Scientist: The target is an AMP-binding enzyme C-terminal domain-containing protein from Bilateria, with this sequence: MLKVDYHDAVFVVGALDETLILRGMRYHPIDIENSVMRAHKRIAECAVFTWTNLLVVVAELDGPETEALDLVALITNTVLEEHHLIVGIVVIADPGTVPINSRGEKQRMHLRDGFLADQLDPIYVAYNM

The starting design is an 85-residue minibinder: SIRRFIFRELERVLKRGGVSEKRIKKVMKEFEKEVAKELKEIKEKPMSEDEERDMLVKLLKKMERFLKRKFGEDFVDKHFKFINQ

Modelled complex:
Amino acid sequence: MLKVDYHDAVFVVGALDETLILRGMRYHPIDIENSVMRAHKRIAECAVFTWTNLLVVVAELDGPETEALDLVALITNTVLEEHHLIVGIVVIADPGTVPINSRGEKQRMHLRDGFLADQLDPIYVAYNM
Amino acid sequence: SIRRFIFRELERVLKRGGVSEKRIKKVMKEFEKEVAKELKEIKEKPMSEDEERDMLVKLLKKMERFLKRKFGEDFVDKHFKFINQ
């Protein structure tokens, strides 16, 4: 049972969405995101979500677009090594792509909706399948 | 939907590759014909989350091969990649 204030209760869907479920196991998105953020200084922000049983990592590249491919490999290896998770899709995007509200909370479902509707205009998309 | 995602991803890759709008429309119609069987399967039955994933993988691999045939490997590597661990 989750005990939260009404703001947290209003995003009960958001609090429930704070847990990723992959292959029946629970993961906290923030743990994965923090691992990715620590991996490289040019990653300005990171958010993760699931789609069709795939782990999707969106990372903001604050640097030359030519670094996008190197970040893909770094991200997938970091998540595999630290969390034993295979990243299904890596999205490299411009800074400001991850919606964050005034409380610093990432809007992961809004990001997911934007990705699926081709509204993010990503720099690079890599599929690890 | 998987159909919408696949065709928008194809369009994104073609646009970033500098392909003209007129040619993009032609290329997308050609790809639609190539994957017509898969598109019919998507229309004809509801799919579980695992079935959707498998279909997504299949269509993305077909798109990669299609793009390599039409534009070459260098074109594809700049805009679209399957990575292997």
């Amino acid at each position: 049972m989750l005990k939260v204030d009404y703001h947290d209760a209003v995003f009960v869907v958001g609090a429930l969405d704070e847990t990723l479920i992959l292959r029946g196991m629970r993961y906290h998105p923030i743990d994965i995101e923090n691992s990715v953020m620590r991996a490289h200084k040019r990653i300005a922000e990171c958010a993760v979500f699931t789609w069709t049983n795939l782990l999707v990592v969106v990372a903001e590249l604050d640097g030359p677009e030519t670094e996008a491919l190197d970040l893909v490999a770094l991200i997938t290896n970091t998540v595999l090594e630290e969390h034993h998770l295979i990243v299904g899709i890596v999205v490299i995007a411009d800074p400001g792509t991850v919606p964050i509200n005034s409380r610093g909370e990432k809007q992961r479902m809004h990001l997911r909706d934007g990705f699926l509707a081709d509204q993010l205009d990503p720099i690079y998309v890599a599929y690890n399948m | 939907s998987i159909r919408r995602f696949i065709f928008r991803e194809l369009e994104r890759v073609l646009k970033r590759g500098g392909v003209s709008e007129k040619r993009i429309k032609k290329v997308m119609k050609e790809f639609e014909k190539e994957v017509a069987k898969e598109l019919k399967e998507i229309k004809e039955k509801p799919m579980s989350e695992d079935e959707e994933r498998d279909m997504l993988v299949k269509l993305l691999k077909k798109m990669e091969r299609f793009l390599k045939r039409k534009f070459g490997e260098d074109f594809v590597d700049k805009h679209f990649k399957f990575i292997n661990q």

Where do they meet?

Colleague: The binder's first helix lies against target W51, F115, L116 and Y127, and its third helix reaches N53, L54 and M129. Its terminal strand pairs with the target's backbone at Y127. All structures and effects here come from computer predictions, not measurements.

Scientist: The first step is F5V/R12V, in the first helix. F5 rests on target W51, F115, L116 and Y127, and R12 on P122 and V125. Is the variant predicted to hold on as well as before?

Colleague: No, far less well, and it has no reliable placement. Shortening both side chains may leave the helix poorly supported, though their effects can't be separated here.

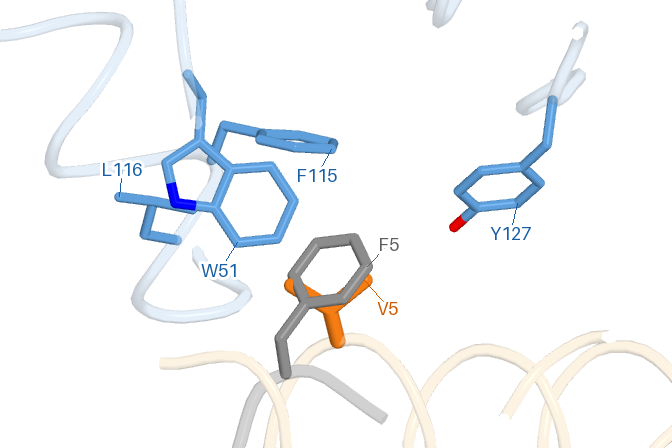
F5V beside target W51, F115, L116 and Y127, with the old side chain gray, the new one orange and target residues blue. Each close-up shows one of several predicted models, with close polar atoms joined by dashes; the discussion ignores those that don't recur across predictions.

Scientist: Back on the starting design, E9 in that helix packs against target Y127 and hydrogen-bonds to it. Is E9D predicted to be favourable or unfavourable?

Colleague: Neither; it looks neutral, so E9 stays. The shorter aspartate loses the packing but keeps the hydrogen bond, which may be the more useful contact.

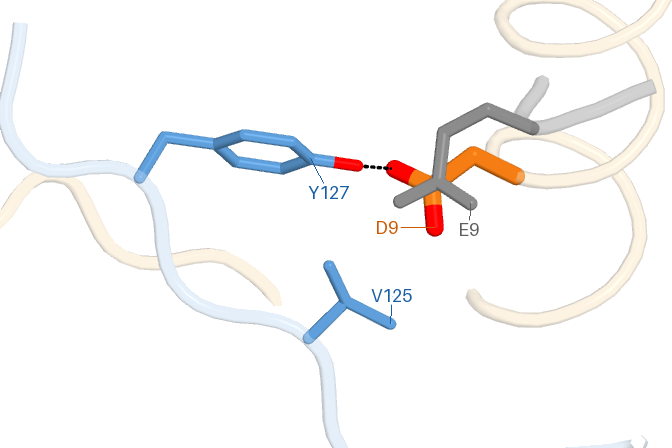
E9D near target V125 and Y127.

Scientist: What's your verdict on R8N/E9Q/L60A? R8 lies against target D118, while E9 and the third helix's L60 both touch Y127.

Colleague: A predicted hindrance, with no dependable binding arrangement, so it is dropped. It removes charges and trims a hydrophobic side chain, and any of those changes could be responsible.

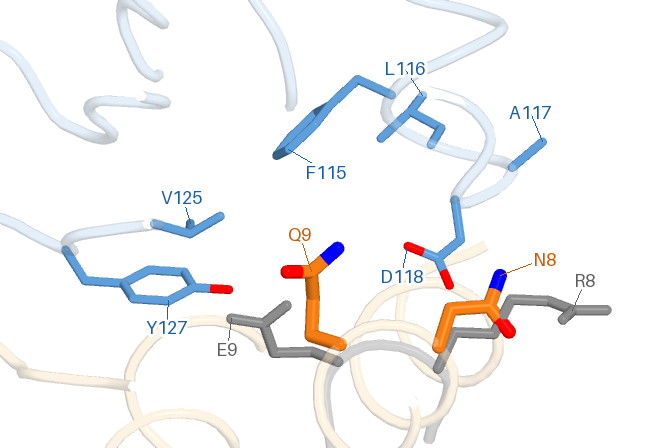
R8N and E9Q with target F115 through D118, V125 and Y127.

Scientist: V57, in the third helix, leans on target M129. Is V57Q a predicted upgrade?

Colleague: Yes, and it becomes the best design so far. Glutamine still packs on M129 and adds a hydrogen bond to its backbone. A polar side chain may suit this spot at the end of the target chain.

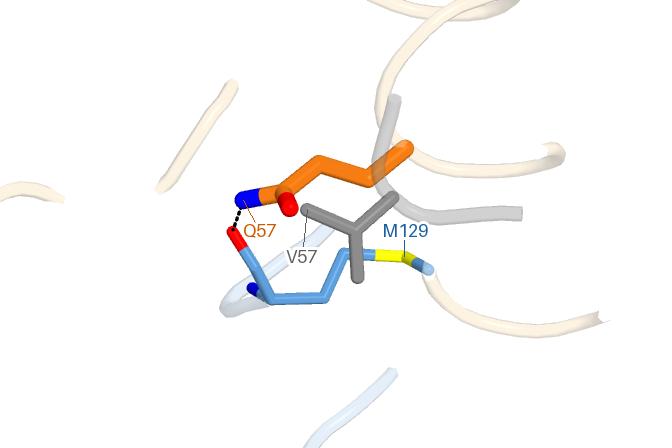
V57Q beside target M129.

Scientist: Now add R8H/E9M/R53H/H79I. R8 and E9 contact target D118 and Y127, R53 in the third helix rests on L54, and H79 in the fourth grazes I123 through V125. Does expected affinity improve?

Colleague: No, it is far poorer, and the model can't settle on a complex. Methionine can't reproduce E9's hydrogen bond, which may matter, but the other mutations cloud that reading.

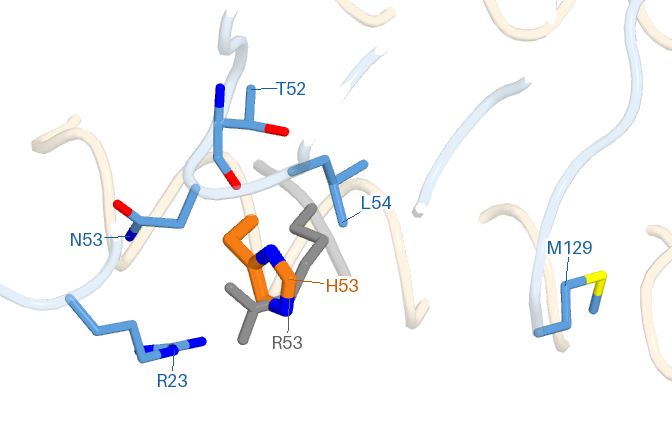
R53H among target R23, T52, N53, L54 and M129.

Scientist: Take R12F/L60V/K81W instead. R12 packs on target P122 and V125 and hydrogen-bonds to P122's backbone. L60 touches Y127 and M129. In the strand, K81 lies on Y124 and pairs with Y127's backbone. Does the predicted hold survive?

Colleague: No, it is much weaker, and the binder's position is uncertain. Phenylalanine can't donate arginine's hydrogen bond, valine has less reach, and tryptophan might crowd the strand. None is singled out.

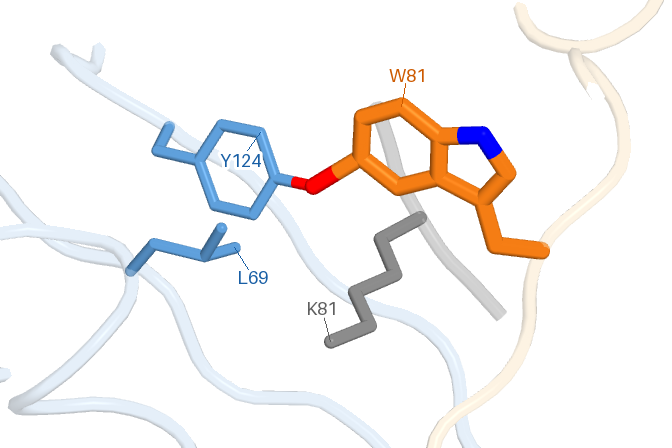
K81W near target L69 and Y124.

Scientist: Is F5Q/L60I/F80Q favourable or unfavourable? All three original residues touch target Y127, F80 from the loop before the strand, and F5 also covers W51, F115 and L116.

Colleague: Unfavourable in the prediction, with no trustworthy pose, so we keep only V57Q. Polar amides probably cover this hydrophobic surface poorly, and the reshaped side chain at 60 could contribute.

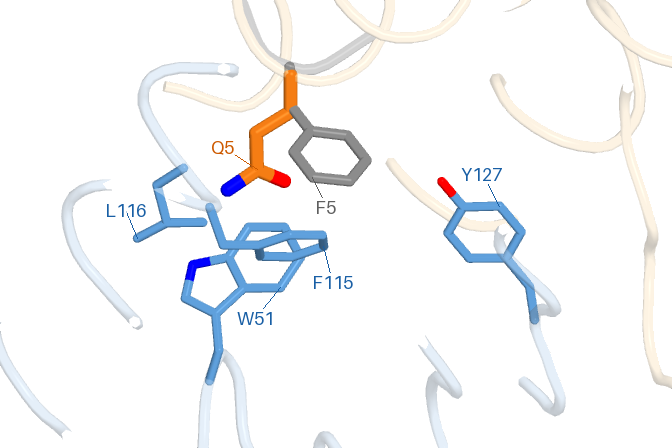
F5Q, laid onto the earlier design's pose, with target W51, F115, L116 and Y127.

Scientist: How about F5V/E49D/K81S/I83N: help, hindrance or neither? F5 sits on that same patch, and E49 in the third helix touches target T52 and N53. K81 and I83 pair with Y127's backbone, K81 packing on Y124 and I83 on V72, A126 and N128.

Colleague: A predicted help, and all four carry forward. V5 retains target W51, F115 and L116, and D49 retains T52. S81 adds packing on A126, while N83 hydrogen-bonds to N128 and extends the backbone pairing to M129. Binder S1, I2 and R4 also gain contacts, although R12, R16 and D77 lose some.

Longer strand pairing and a resettled helix could explain the gain, but no mutation earns individual credit. Since valine can work at 5, suspicion for the first step shifts toward R12V, albeit in a different background.

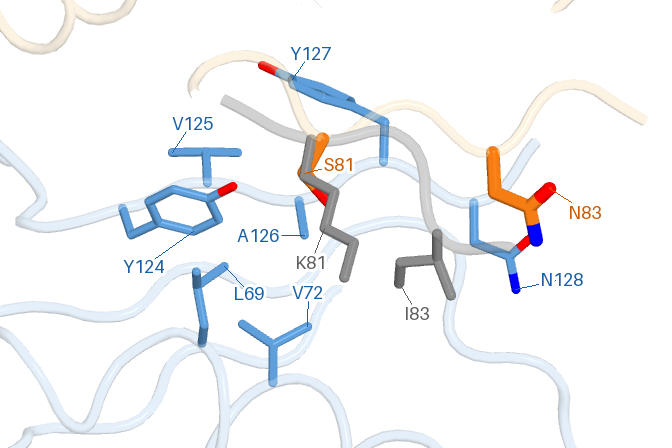
I83N and K81S with target L69, V72 and Y124 through N128.

Scientist: L60 packs against target Y127 and M129. Is L60Q alone an upgrade on the best design so far?

Colleague: No, it's a large predicted downgrade, without a credible complex. This spot probably needs hydrophobic packing. Alanine, valine and isoleucine also appeared in losing variants, though always alongside other mutations, so leucine's shape may matter too.

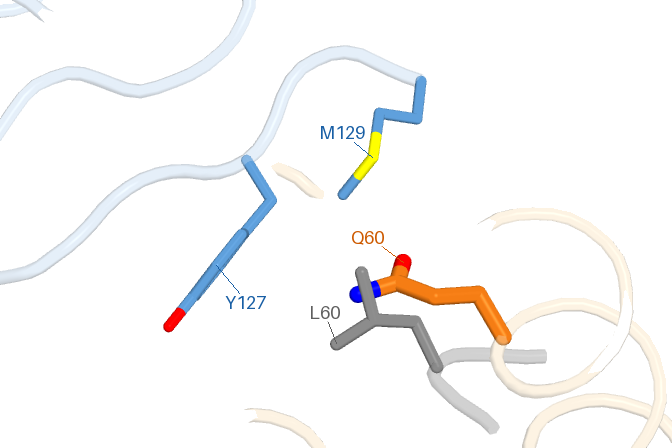
L60Q beside target Y127 and M129.

Scientist: R16, in the first helix, now hydrogen-bonds to target I123's backbone and packs on Y124. Does R16H give better computed affinity?

Colleague: Yes, and it is kept. Histidine stays on Y124 but gives up the hydrogen bond. Meanwhile, binder R4 gains target D118, R8 bonds to L120's backbone, and R12 reaches Y124. The more compact side chain may let the helix seat better.

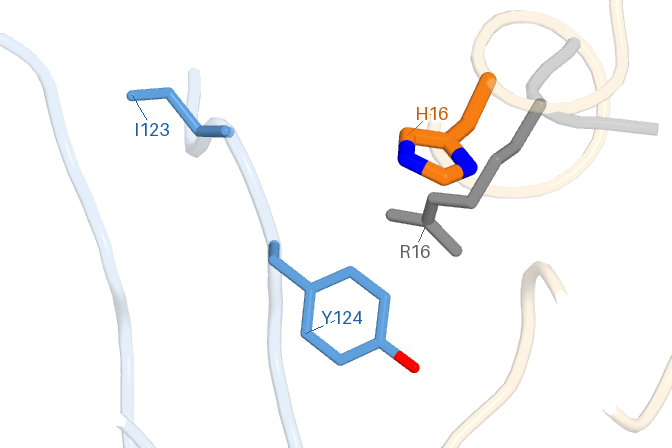
R16H beside target I123 and Y124.

Scientist: Next is R8F/D49N/D50E. R8 forms salt bridges with target D118 and D121, besides that bond to L120. D49 touches T52, and D50 hydrogen-bonds to N53. Does it hold on as well?

Colleague: No, far less well by prediction, and its placement is unresolved. Phenylalanine leaves the acidic loop without R8's positive charge, but the changes beside T52 and N53 could also be costly.

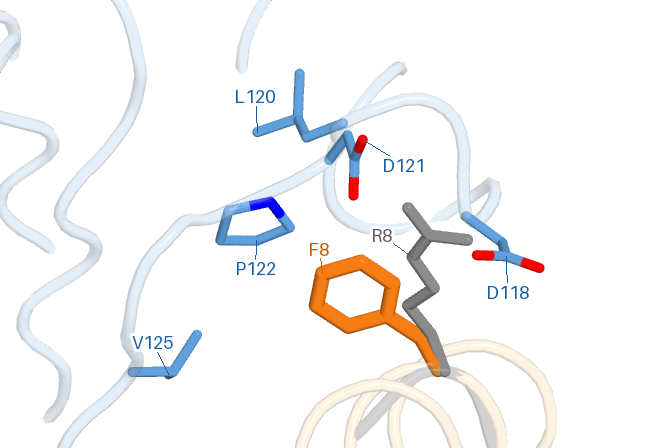
R8F, laid onto the earlier design's pose, with target D118, L120, D121, P122 and V125.

Scientist: S1, at the binder's tip, makes a backbone hydrogen bond with target L116. Is S1F favourable?

Colleague: It is predicted to be strongly unfavourable, with no convincing pose. A backbone bond doesn't require serine, so the contacts don't explain this. Perhaps the ring is too bulky there.

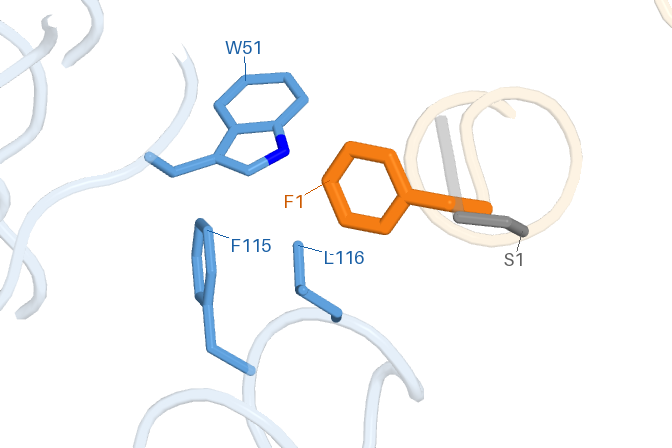
S1F near target W51, F115 and L116.

Scientist: Q57 packs on target M129 and bonds to its backbone. Would you call Q57S a help or a hindrance?

Colleague: Neither, really, in the model, so Q57 stays. Serine only brushes M129, while binder F82 picks up packing there. That may compensate, and it cautions against crediting glutamine's earlier gain solely to its hydrogen bond.

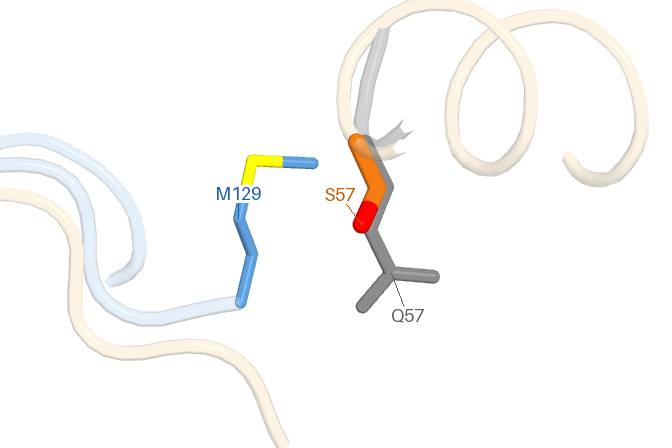
Q57S beside target M129.

Scientist: Consider F7M/R8M/E11R, all in the first helix. F7 and E11 have no persistent target contacts, while R8 engages target D118, L120 and D121. Is that an upgrade?

Colleague: Yes, a predicted upgrade, and all three are retained. M8 packs on target D118 and P122, and R11 forms a salt bridge with D118. M7 makes no lasting contact, and R4 loses its packing on D118.

The positive charge effectively moves one helical turn, which may free position 8 for packing. The losing variants with asparagine, histidine or phenylalanine at 8 lacked that replacement charge, though they also carried other mutations.

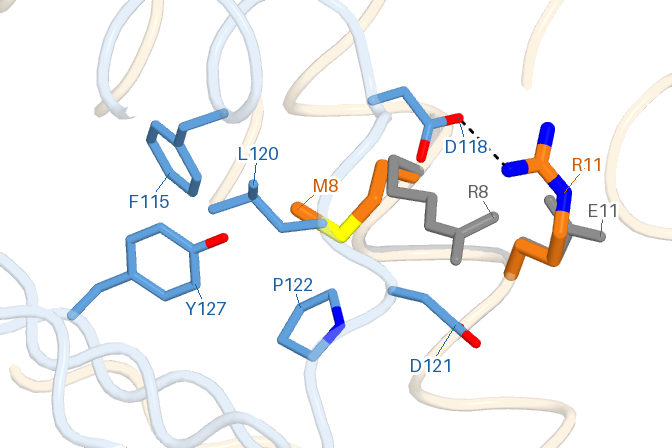
R8M and E11R with target F115, D118, L120, D121, P122 and Y127.

Scientist: I2, early in the first helix, rests on target W51, and N84 in the strand only skims M129. Does I2V/N84P improve expected affinity?

Colleague: Yes, giving a new best design so far. V2 still rests on W51 and P84 still skims M129, so the contacts offer little explanation. Proline might stiffen the binder's tail, but its effect isn't isolated.

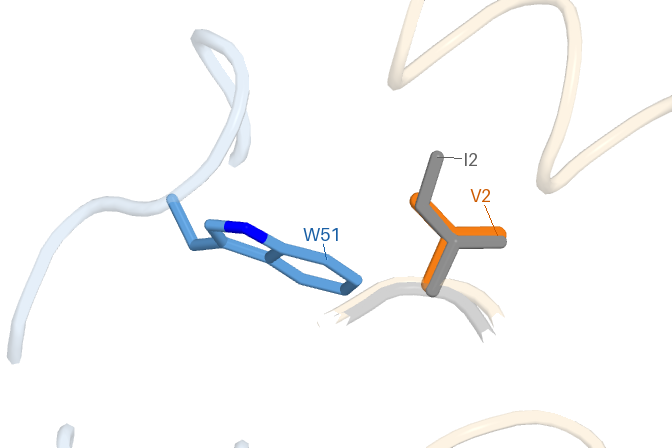
I2V beside target W51.

Scientist: V5 packs on target W51, F115 and L116, and N83 pairs with the backbone of Y127 and M129. With V5I/N83Q, is the predicted hold as good?

Colleague: No, it is much weaker, so both are discarded. Q83 keeps the pairing and adds packing on N128, but I5 retains only L116. Binder V2, R4 and M8 lose packing on W51, A117 and P122, respectively. That suggests the helix has shifted. Isoleucine's shape is a plausible cause, rather than size alone, since the larger phenylalanine once fitted. N83Q may contribute too.

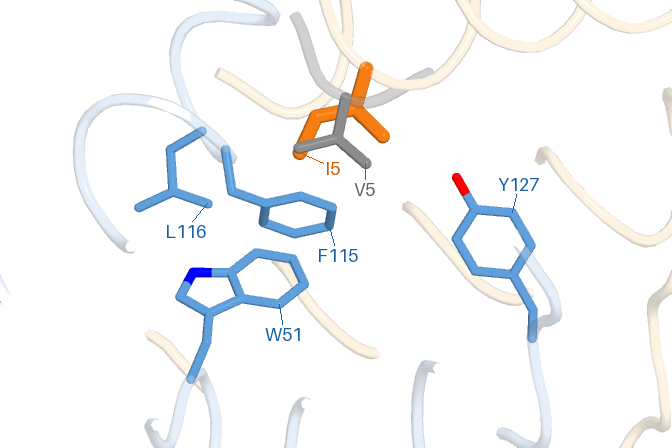
V5I with target W51, F115, L116 and Y127.

Scientist: F82, within the strand, has only glancing contact with target Y127 and M129. Is F82P favourable or unfavourable?

Colleague: Strongly unfavourable in the prediction, leaving no well-defined complex. Proline lacks a backbone NH and restricts the chain's shape, so it probably distorts the strand between the pairing residues S81 and N83.

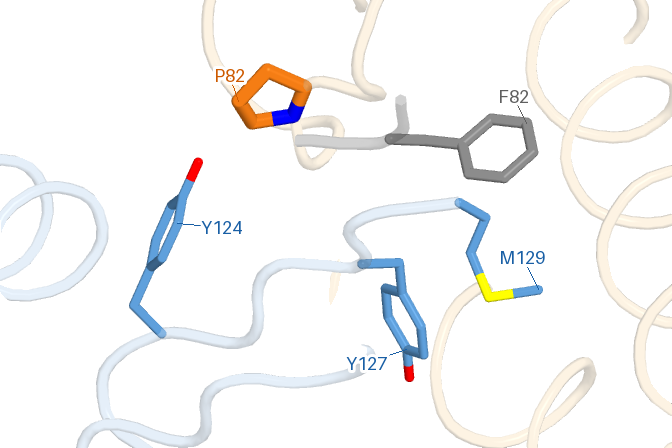
F82P near target Y124, Y127 and M129.

Scientist: Which design is best overall?

Colleague: The one carrying I2V/F5V/F7M/R8M/E11R/R16H/E49D/V57Q/K81S/I83N/N84P. It has a confidently modelled interface and is predicted to bind far better than the start. Its sequence is: SVRRVIMMELRRVLKHGGVSEKRIKKVMKEFEKEVAKELKEIKEKPMSDDEERDMLQKLLKKMERFLKRKFGEDFVDKHFSFNPQ

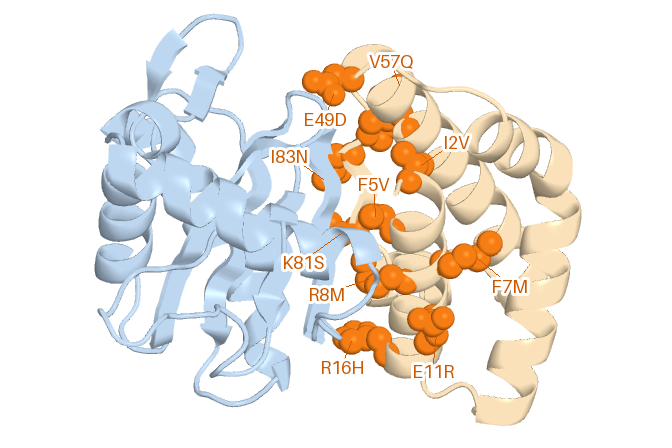
The final complex, with the target pale blue, the binder pale orange and side chains that differ from the start as orange spheres.

Scientist: So what does this target want from a binder?

Colleague: The predictions favor compact hydrophobic residues at binder positions 2 and 5 against the target's W51, F115 and L116 patch, with a small serine at 1. Along that helix, they favor methionine at 8 together with arginine at 11 for target D118, an acidic hydrogen-bond partner at 9 for Y127, arginine at 12, and histidine at 16 against Y124.

They also favor leucine at 60 against target Y127, glutamine or serine at 57 near M129, and a strand pairing with Y127 and M129 through small polar residues at 81 and 83. Several of these preferences rest on combined mutations. The clearest things to avoid are a bulky ring at 1, a polar replacement for L60, and proline at 82 inside the paired strand.